The target was a Roadblock/LAMTOR2 domain-containing protein from Zoogloeaceae.

Target sequence: MSAQHALQQVLHTPNVLGYVLCGADGQVVARDGRETDALTGVLVHFTRVAGQFGQRFGLDSFHEAQIHGKPLTVLCLPWQGGALGVVLDSRARLAEVALTVRRAMDGE

Starting nanobody, numbered sequentially along the chain: EVQLVESGGGLVQAGGSLRLFCAASGFTFSRYHVAWLRQAPGKRREWVALILDDGLIVYADSVKDRFTISRDNAKNTVSLQMNSLKPEDTAIYFCARSDDDEPGLWGQGTQVTVSS

Modelled complex:
């Protein structure tokens, strides 16, 4: 599966509004969908700060992170050295979305 | 003198609760990103919870819904409420700060031991 195919599956997951993919340095690589302006700022800020702690304190990358804002929630997952942020509707079931996104990231 | 001091650790039965505190002196927490980190014997140090300088809160998936980080700017402290503790939570817990311009700062840590 190509990365673009996986991102399209993420975008078409129920209650997913949009996504932003950023690299290890916090630069936006790709984005699509709705509500991605707010997500971009939050994801870039979180990714940079998590990088500071990882570098300075010898931490592994995060496995999954949830950022709860009103009215939207952002699910953050590591991807290809950077991070994928997914903006979720308030009705989303976070565990179900995270599983679906991880399956899409793995391909077959 | 700039320093961080962790407290509140101890021995607790599985399913129990503890509250950790991190007190800052020589600086104010309100302008820094602050994290709780932990390290178990023979394991790598790992991220537990993060509160960013703008108030955003992020948890590691292994502690989500069980742990709560909070910041009290008036008391210049950060705390970690730990509920539903599991033996896997046994570790030394460190409070750490970071910003763009300075090397990281952390305390000596506080031991949390969860018995089965």
């Amino acid at each position: 599966m190509s990365a673009q195919h996986a991102l399209q599956q993420v975008l078409h997951t129920p209650n997913v509004l949009g996504y932003v993919l950023c690299g290890a340095d916090g630069q936006v690589v790709a984005r699509d969908g709705r509500e991605t302006d707010a997500l971009t700022g939050v994801l870039v800020h979180f990714t940079r700060v998590a990088g500071q702690f990882g570098q300075r304190f010898g931490l592994d990358s995060f496995h999954e992170a949830q950022i709860h804002g009103k009215p939207l929630t952002v699910l953050c997952l590591p991807w290809q050295g950077g991070a994928l942020g997914v903006v979720l509707d308030s009705r989303a079931r976070l565990a179900e979305v995270a599983l679906t996104v991880r399956r899409a990231m793995d391909g077959e | 003198e700039v320093q961080l001091v962790e407290s509140g650790g101890g021995l607790v039965q599985a399913g129990g609760s503890l509250r950790l505190f991190c007190a800052a002196s020589g600086f104010t927490f309100s302008r820094y990103h602050v994290a709780w980190l932990r390290q178990a014997p023979g394991k790598r140090r790992e991220w537990v919870a993060l509160i960013l300088d703008d108030g955003l809160i992020v948890y590691a998936d292994s502690v989500k819904d069980r742990f709560t980080i909070s910041r009290d700017n008036a008391k210049n402290t950060v705390s970690l409420q730990m509920n539903s503790l599991k033996p896997e939570d046994t570790a030394i817990y460190f409070c750490a700060r970071s910003d763009d311009d300075e090397p990281g700062l952390w305390g000596q840590g506080t031991q949390v031991t969860v018995s089965s």

Every structure here was predicted by a model, and every outcome rests on how its interface scored, with nothing measured.

The first design put phenylalanine in place of His33, in the nanobody's CDR1, and scored below the starting sequence. The histidine had rested against Val49 and Phe53 on a target helix. Phenylalanine might seem to suit such hydrophobic neighbours, but the model could not place this variant with confidence, so the cause remained unclear.

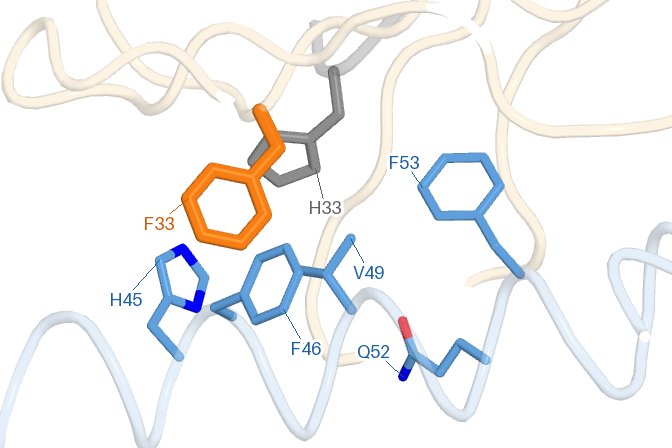
Phenylalanine in place of His33 near target Val49 and Phe53, with the old side chain gray, the new one orange and target residues blue. Each close-up shows one of several predicted models, with close polar atoms joined by dashes; the discussion ignores those that don't recur across predictions.

With leucine in place of Ile57, in CDR2, predicted binding was improved. Isoleucine had only grazed the target's Gln66 and Ile67, and leucine did much the same, also brushing His68. Elsewhere, binder Asp61 gained a backbone hydrogen bond with target Glu64, so the benefit may have been indirect. This design became the current lead.

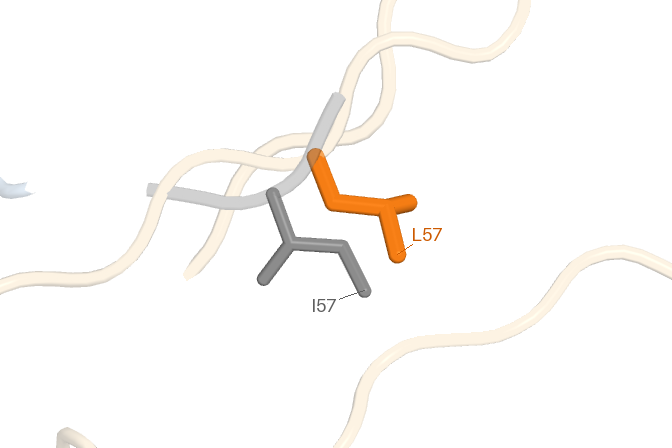
Leucine in place of Ile57, with no target residue close enough to be drawn.

Next came phenylalanine in place of Leu52 and of Tyr59, both in CDR2, with methionine in place of Arg97 in CDR3. The combination was inferior by the score. Leu52 had packed against target His45 and Val49, Tyr59 had bonded backbone to backbone with target Gln66, and Arg97 had hardly reached the target. No reliable pose emerged, and no single replacement could be blamed.

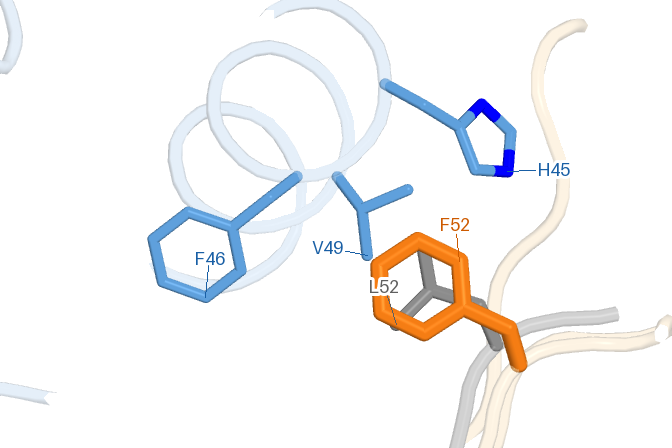
Phenylalanine in place of Leu52, with target His45, Phe46 and Val49.

Tyrosine in place of Ala96, at the base of CDR3, had a strongly negative predicted effect. The small alanine had sat against the target's Phe57. The variant's position was uncertain, and one possible reading was that the large ring did not fit among its neighbours as they then stood.

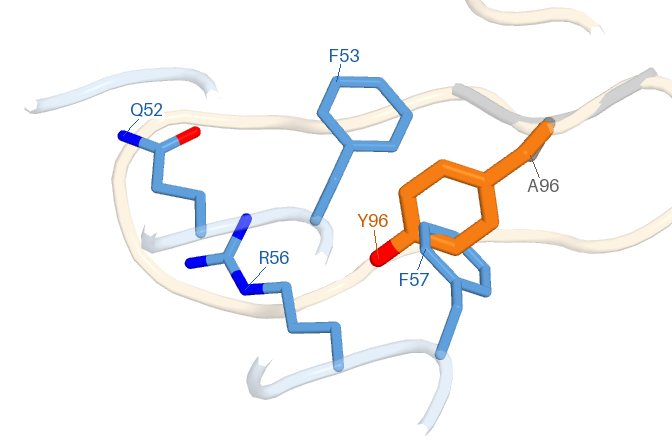
Tyrosine in place of Ala96, laid onto the earlier design's pose, with target Phe53, Arg56 and Phe57.

Serine in place of Tyr59 left predicted binding essentially unchanged. The backbone hydrogen bond to target Gln66 gave way to glancing contact with the strand from Glu64 to Gln66. The ring appeared dispensable, and the current lead was kept.

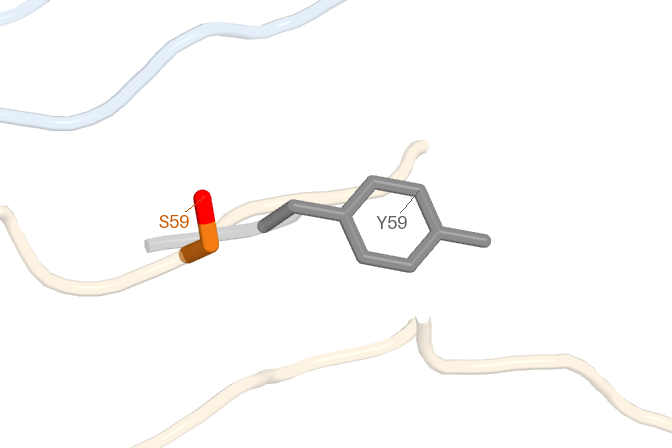
Serine in place of Tyr59, with no target residue near enough to show.

A design with glutamate in place of Ser98, in CDR3, scored below the current lead. Serine had hydrogen-bonded to the target's Gln52 and Arg56 while lying against Phe53. Glutamate could in principle pair with that arginine, but no dependable pose showed whether it did.

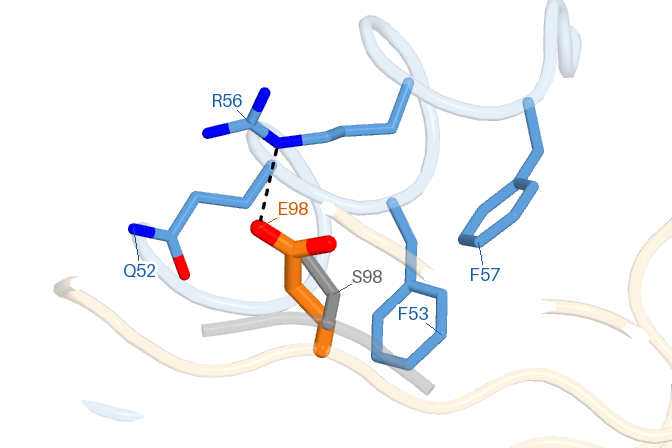
Glutamate in place of Ser98, with target Gln52, Phe53 and Arg56.

Three replacements were then combined: serine in place of Tyr59, tyrosine in place of Ala96 and glutamate in place of Ser98. This design was superior by the score, although none had helped alone. The nanobody shifted on the target. Tyr96 now packed against both Phe53 and Phe57 of the target, Glu98 traded the serine's contacts for a salt bridge to target Arg56, and Ser59 had no consistent contact.

In the shift, binder Leu52 and Leu56 reached target Phe46, and Leu56 also met Ala65. Binder His33 left target Phe53, Leu37 left target Leu59, and Arg44 lost its salt bridge to target Asp60. The new pose presumably accommodated side chains that the old one could not. All three replacements were carried forward.

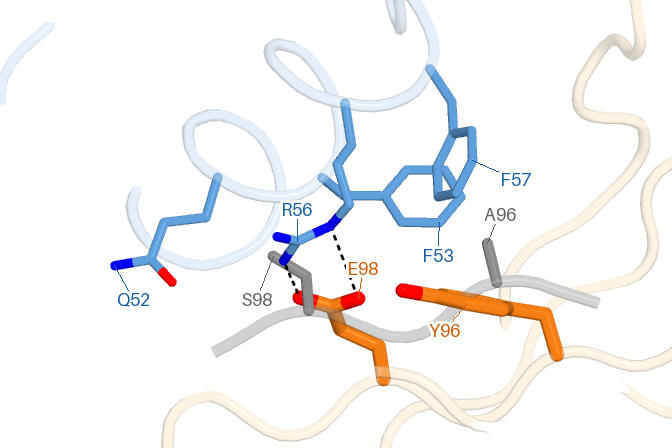
Glutamate in place of Ser98 and tyrosine in place of Ala96, with target Phe53, Arg56 and Phe57.

Methionine in place of Ala35, at the end of CDR1, was predicted to be severely damaging. Alanine had packed against the target's Phe53, which Tyr96 now also touched. There may have been no room for a longer side chain, though the pose was too uncertain to confirm this.

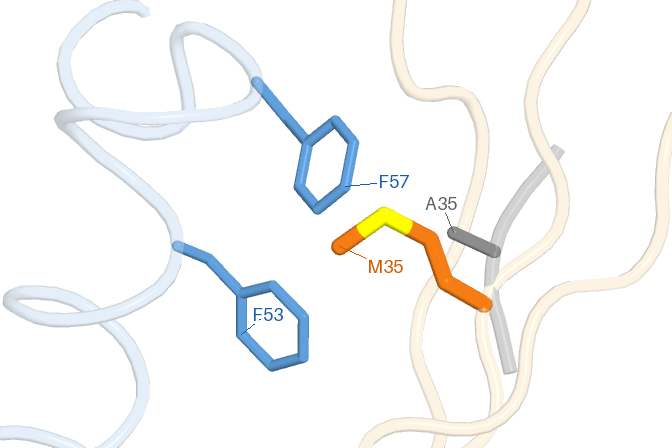
Methionine in place of Ala35, with target Phe53 and Phe57.

With glutamate in place of Asp53, in CDR2, predicted binding was greatly reduced. The aspartate had formed a hydrogen bond with target His45, and the variant could not be placed reliably. Since the charge was the same, the extra length of the side chain was a plausible cause.

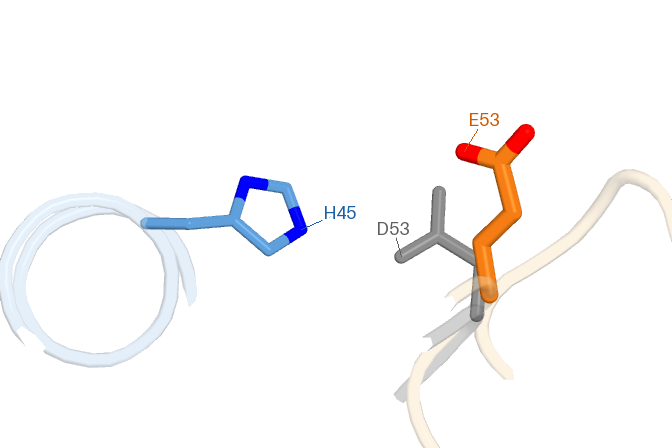
Glutamate in place of Asp53, with target His45.

Methionine in place of Leu52 was inferior by the score. It kept the leucine's packing against target Phe46 and Val49 and added His45, so the contacts did not explain the decline. Touching more of the target did not by itself make a better design.

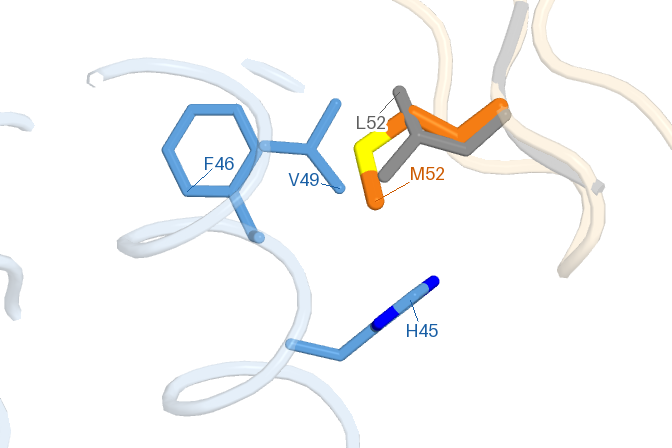
Methionine in place of Leu52, with target His45, Phe46 and Val49.

Another design carried valine in place of Asp54 and tryptophan in place of both Leu56 and Tyr96, and it scored far below the current lead. Asp54 had only skimmed the target, but Leu56 had nestled among target Phe46, Ala65, Gln66 and Ile67, and Tyr96 against the two phenylalanines. Crowding by either tryptophan was conceivable, but there was no trustworthy pose to check.

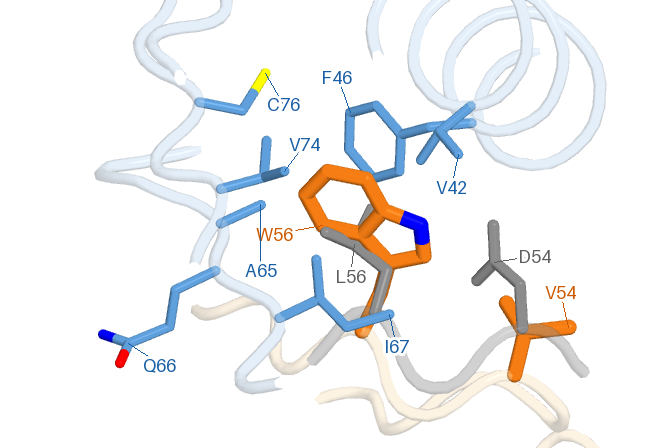
Tryptophan in place of Leu56 and valine in place of Asp54, with target Val42, Phe46, Ala65 and Ile67.

Tryptophan in place of Leu52, glutamate in place of Gly55 and asparagine in place of Leu56 together had a strongly negative predicted effect. Both leucines had packed on target Phe46, while the glycine lay at the margin near Gln66 and Ile67. The model found no convincing pose. Added bulk, lost loop flexibility or a polar group on a hydrophobic patch could each have contributed.

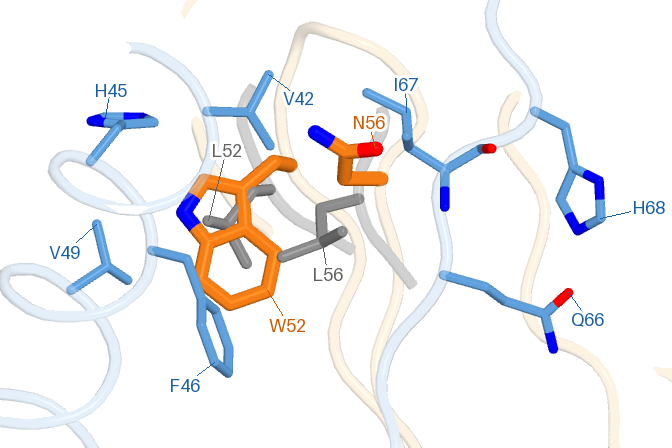
Asparagine in place of Leu56 and tryptophan in place of Leu52, laid onto the earlier design's pose, with target Phe46, Val49 and Ile67.

Proline in place of Glu98 sharply reduced predicted binding. The glutamate had paired with target Arg56, and the variant's placement was unresolved. Besides removing the charge, proline restricts the backbone and lacks an amide hydrogen, which may have distorted CDR3.

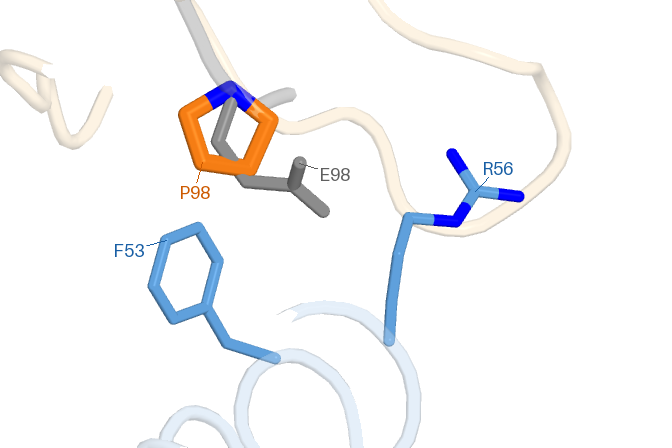
Proline in place of Glu98, with target Phe53 and Arg56.

Leucine in place of Phe29, in CDR1, was predicted to be highly advantageous. Neither residue made lasting contact with the target, yet binder Ser59 gained backbone hydrogen bonds to target His63 and Glu64. Position 29 usually points into a nanobody's core, so the replacement may have altered how the loops were presented. This design became the current lead.

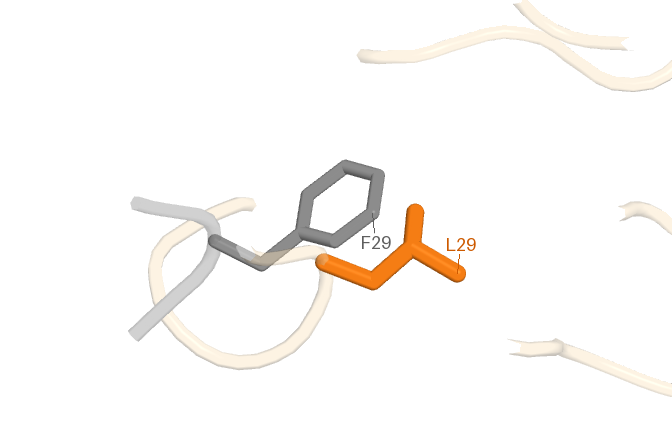
Leucine in place of Phe29, with no target residue within drawing range.

Tryptophan in place of Glu98 was predicted to be tolerated, with no real gain. The salt bridge to target Arg56 disappeared, and the ring packed against target Val49 and Phe53 instead. Hydrophobic contact apparently made up for the charge pair, which suggested that proline's trouble had gone beyond lost charge. Glutamate was retained.

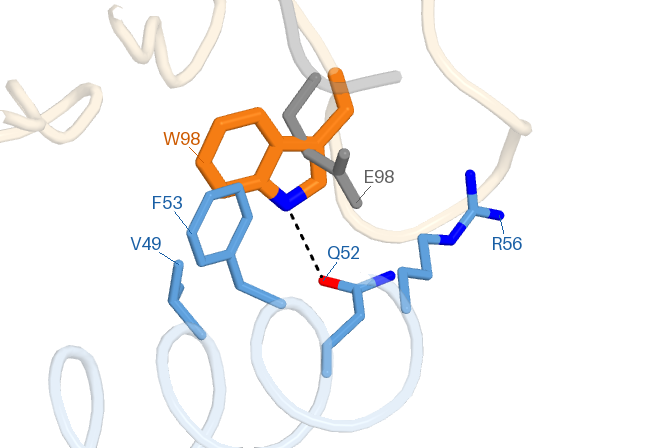
Tryptophan in place of Glu98, with target Val49, Phe53 and Arg56.

Tyrosine in place of Ser59 restored the original residue, and the design scored far below the current lead. Serine had been bonding through its backbone to target His63 and Glu64, whereas the variant had no well-defined pose. The two residues had once been interchangeable, so the ring probably conflicted with the newer arrangement along this strand.

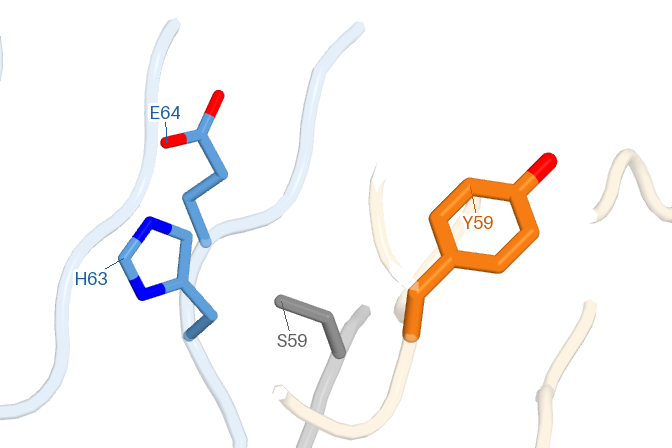
Tyrosine in place of Ser59, with target His63 and Glu64.

With arginine in place of Ser59, predicted binding was about the same. Both backbone hydrogen bonds survived, and a new salt bridge to target Glu64 brought no evident benefit. Since a long, flexible side chain was accepted, tyrosine's difficulty may have been its rigid shape. Serine stayed.

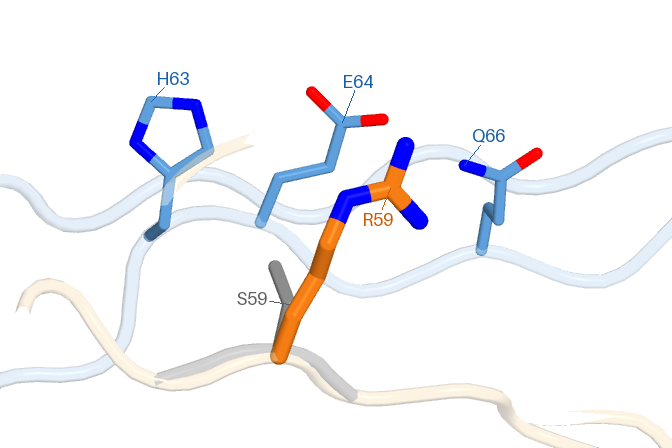
Arginine in place of Ser59, with target His63, Glu64 and Gln66.

Phenylalanine in place of Tyr96 had a neutral predicted effect. It packed against target Phe53 and Phe57 as tyrosine had, and binder Pro103 gained a hydrogen bond from its backbone to target Arg56. The hydroxyl seemed unnecessary, but the current lead stood.

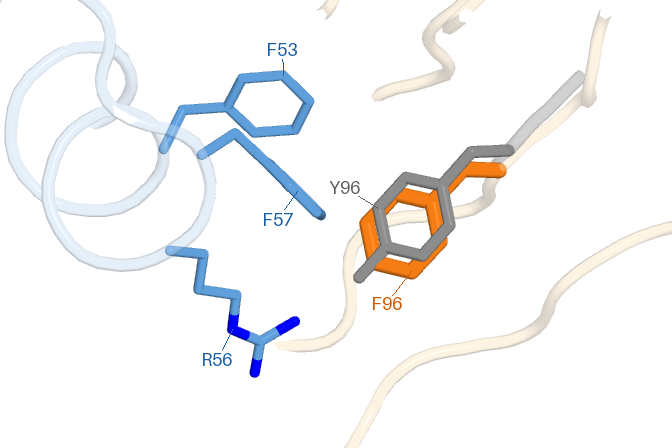
Phenylalanine in place of Tyr96, with target Phe53, Arg56 and Phe57.

The best design overall therefore carried Leu29, Leu57, Ser59, Tyr96 and Glu98. It scored far above the starting nanobody, although its predicted interface was only moderately confident.

Its sequence: EVQLVESGGGLVQAGGSLRLFCAASGFTLSRYHVAWLRQAPGKRREWVALILDDGLLVSADSVKDRFTISRDNAKNTVSLQMNSLKPEDTAIYFCYREDDDEPGLWGQGTQVTVSS

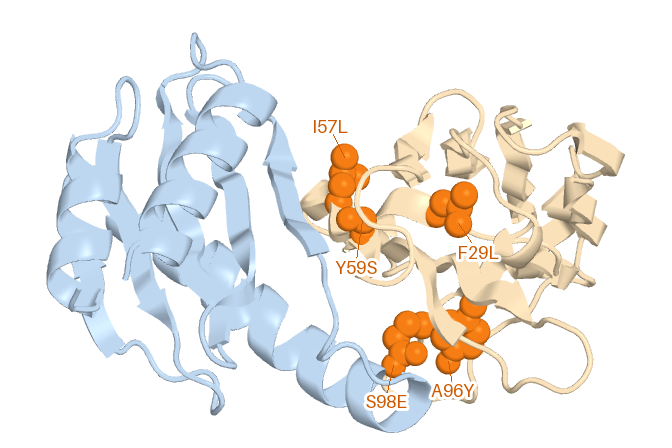
The whole final complex, with the target pale blue, the binder pale orange and side chains that differ from the start as orange spheres.

The predictions favored a binder that covered the target's hydrophobic helical face and paired with the neighbouring strand. Target Phe53 and Phe57 were covered by a small Ala35, a tyrosine or phenylalanine at binder position 96, and Leu37, Trp47, Leu50 and Trp106. Target Phe46 and Val49 were met by Leu52, with Leu56 and Val58 bridging from Phe46 to the strand. There, binder Leu57 and Ser59 made backbone hydrogen bonds, and position 59 accepted serine or arginine. At the edges, the predictions favored the short Asp53 for target His45, and at binder position 98 either glutamate for target Arg56 or tryptophan for the nearby hydrophobic surface. Away from the interface, they preferred leucine to phenylalanine at binder position 29.

They disfavored phenylalanine at binder position 33, methionine at 35 or 52, glutamate at 53, proline at 98 and, in the final arrangement, tyrosine at 59. Tryptophans at 52, 56 and 96 fared poorly too, but were tried only alongside other replacements. These preferences depended on context, since Tyr96 and Glu98 were each predicted to be damaging alone and were favored only when introduced together with Ser59.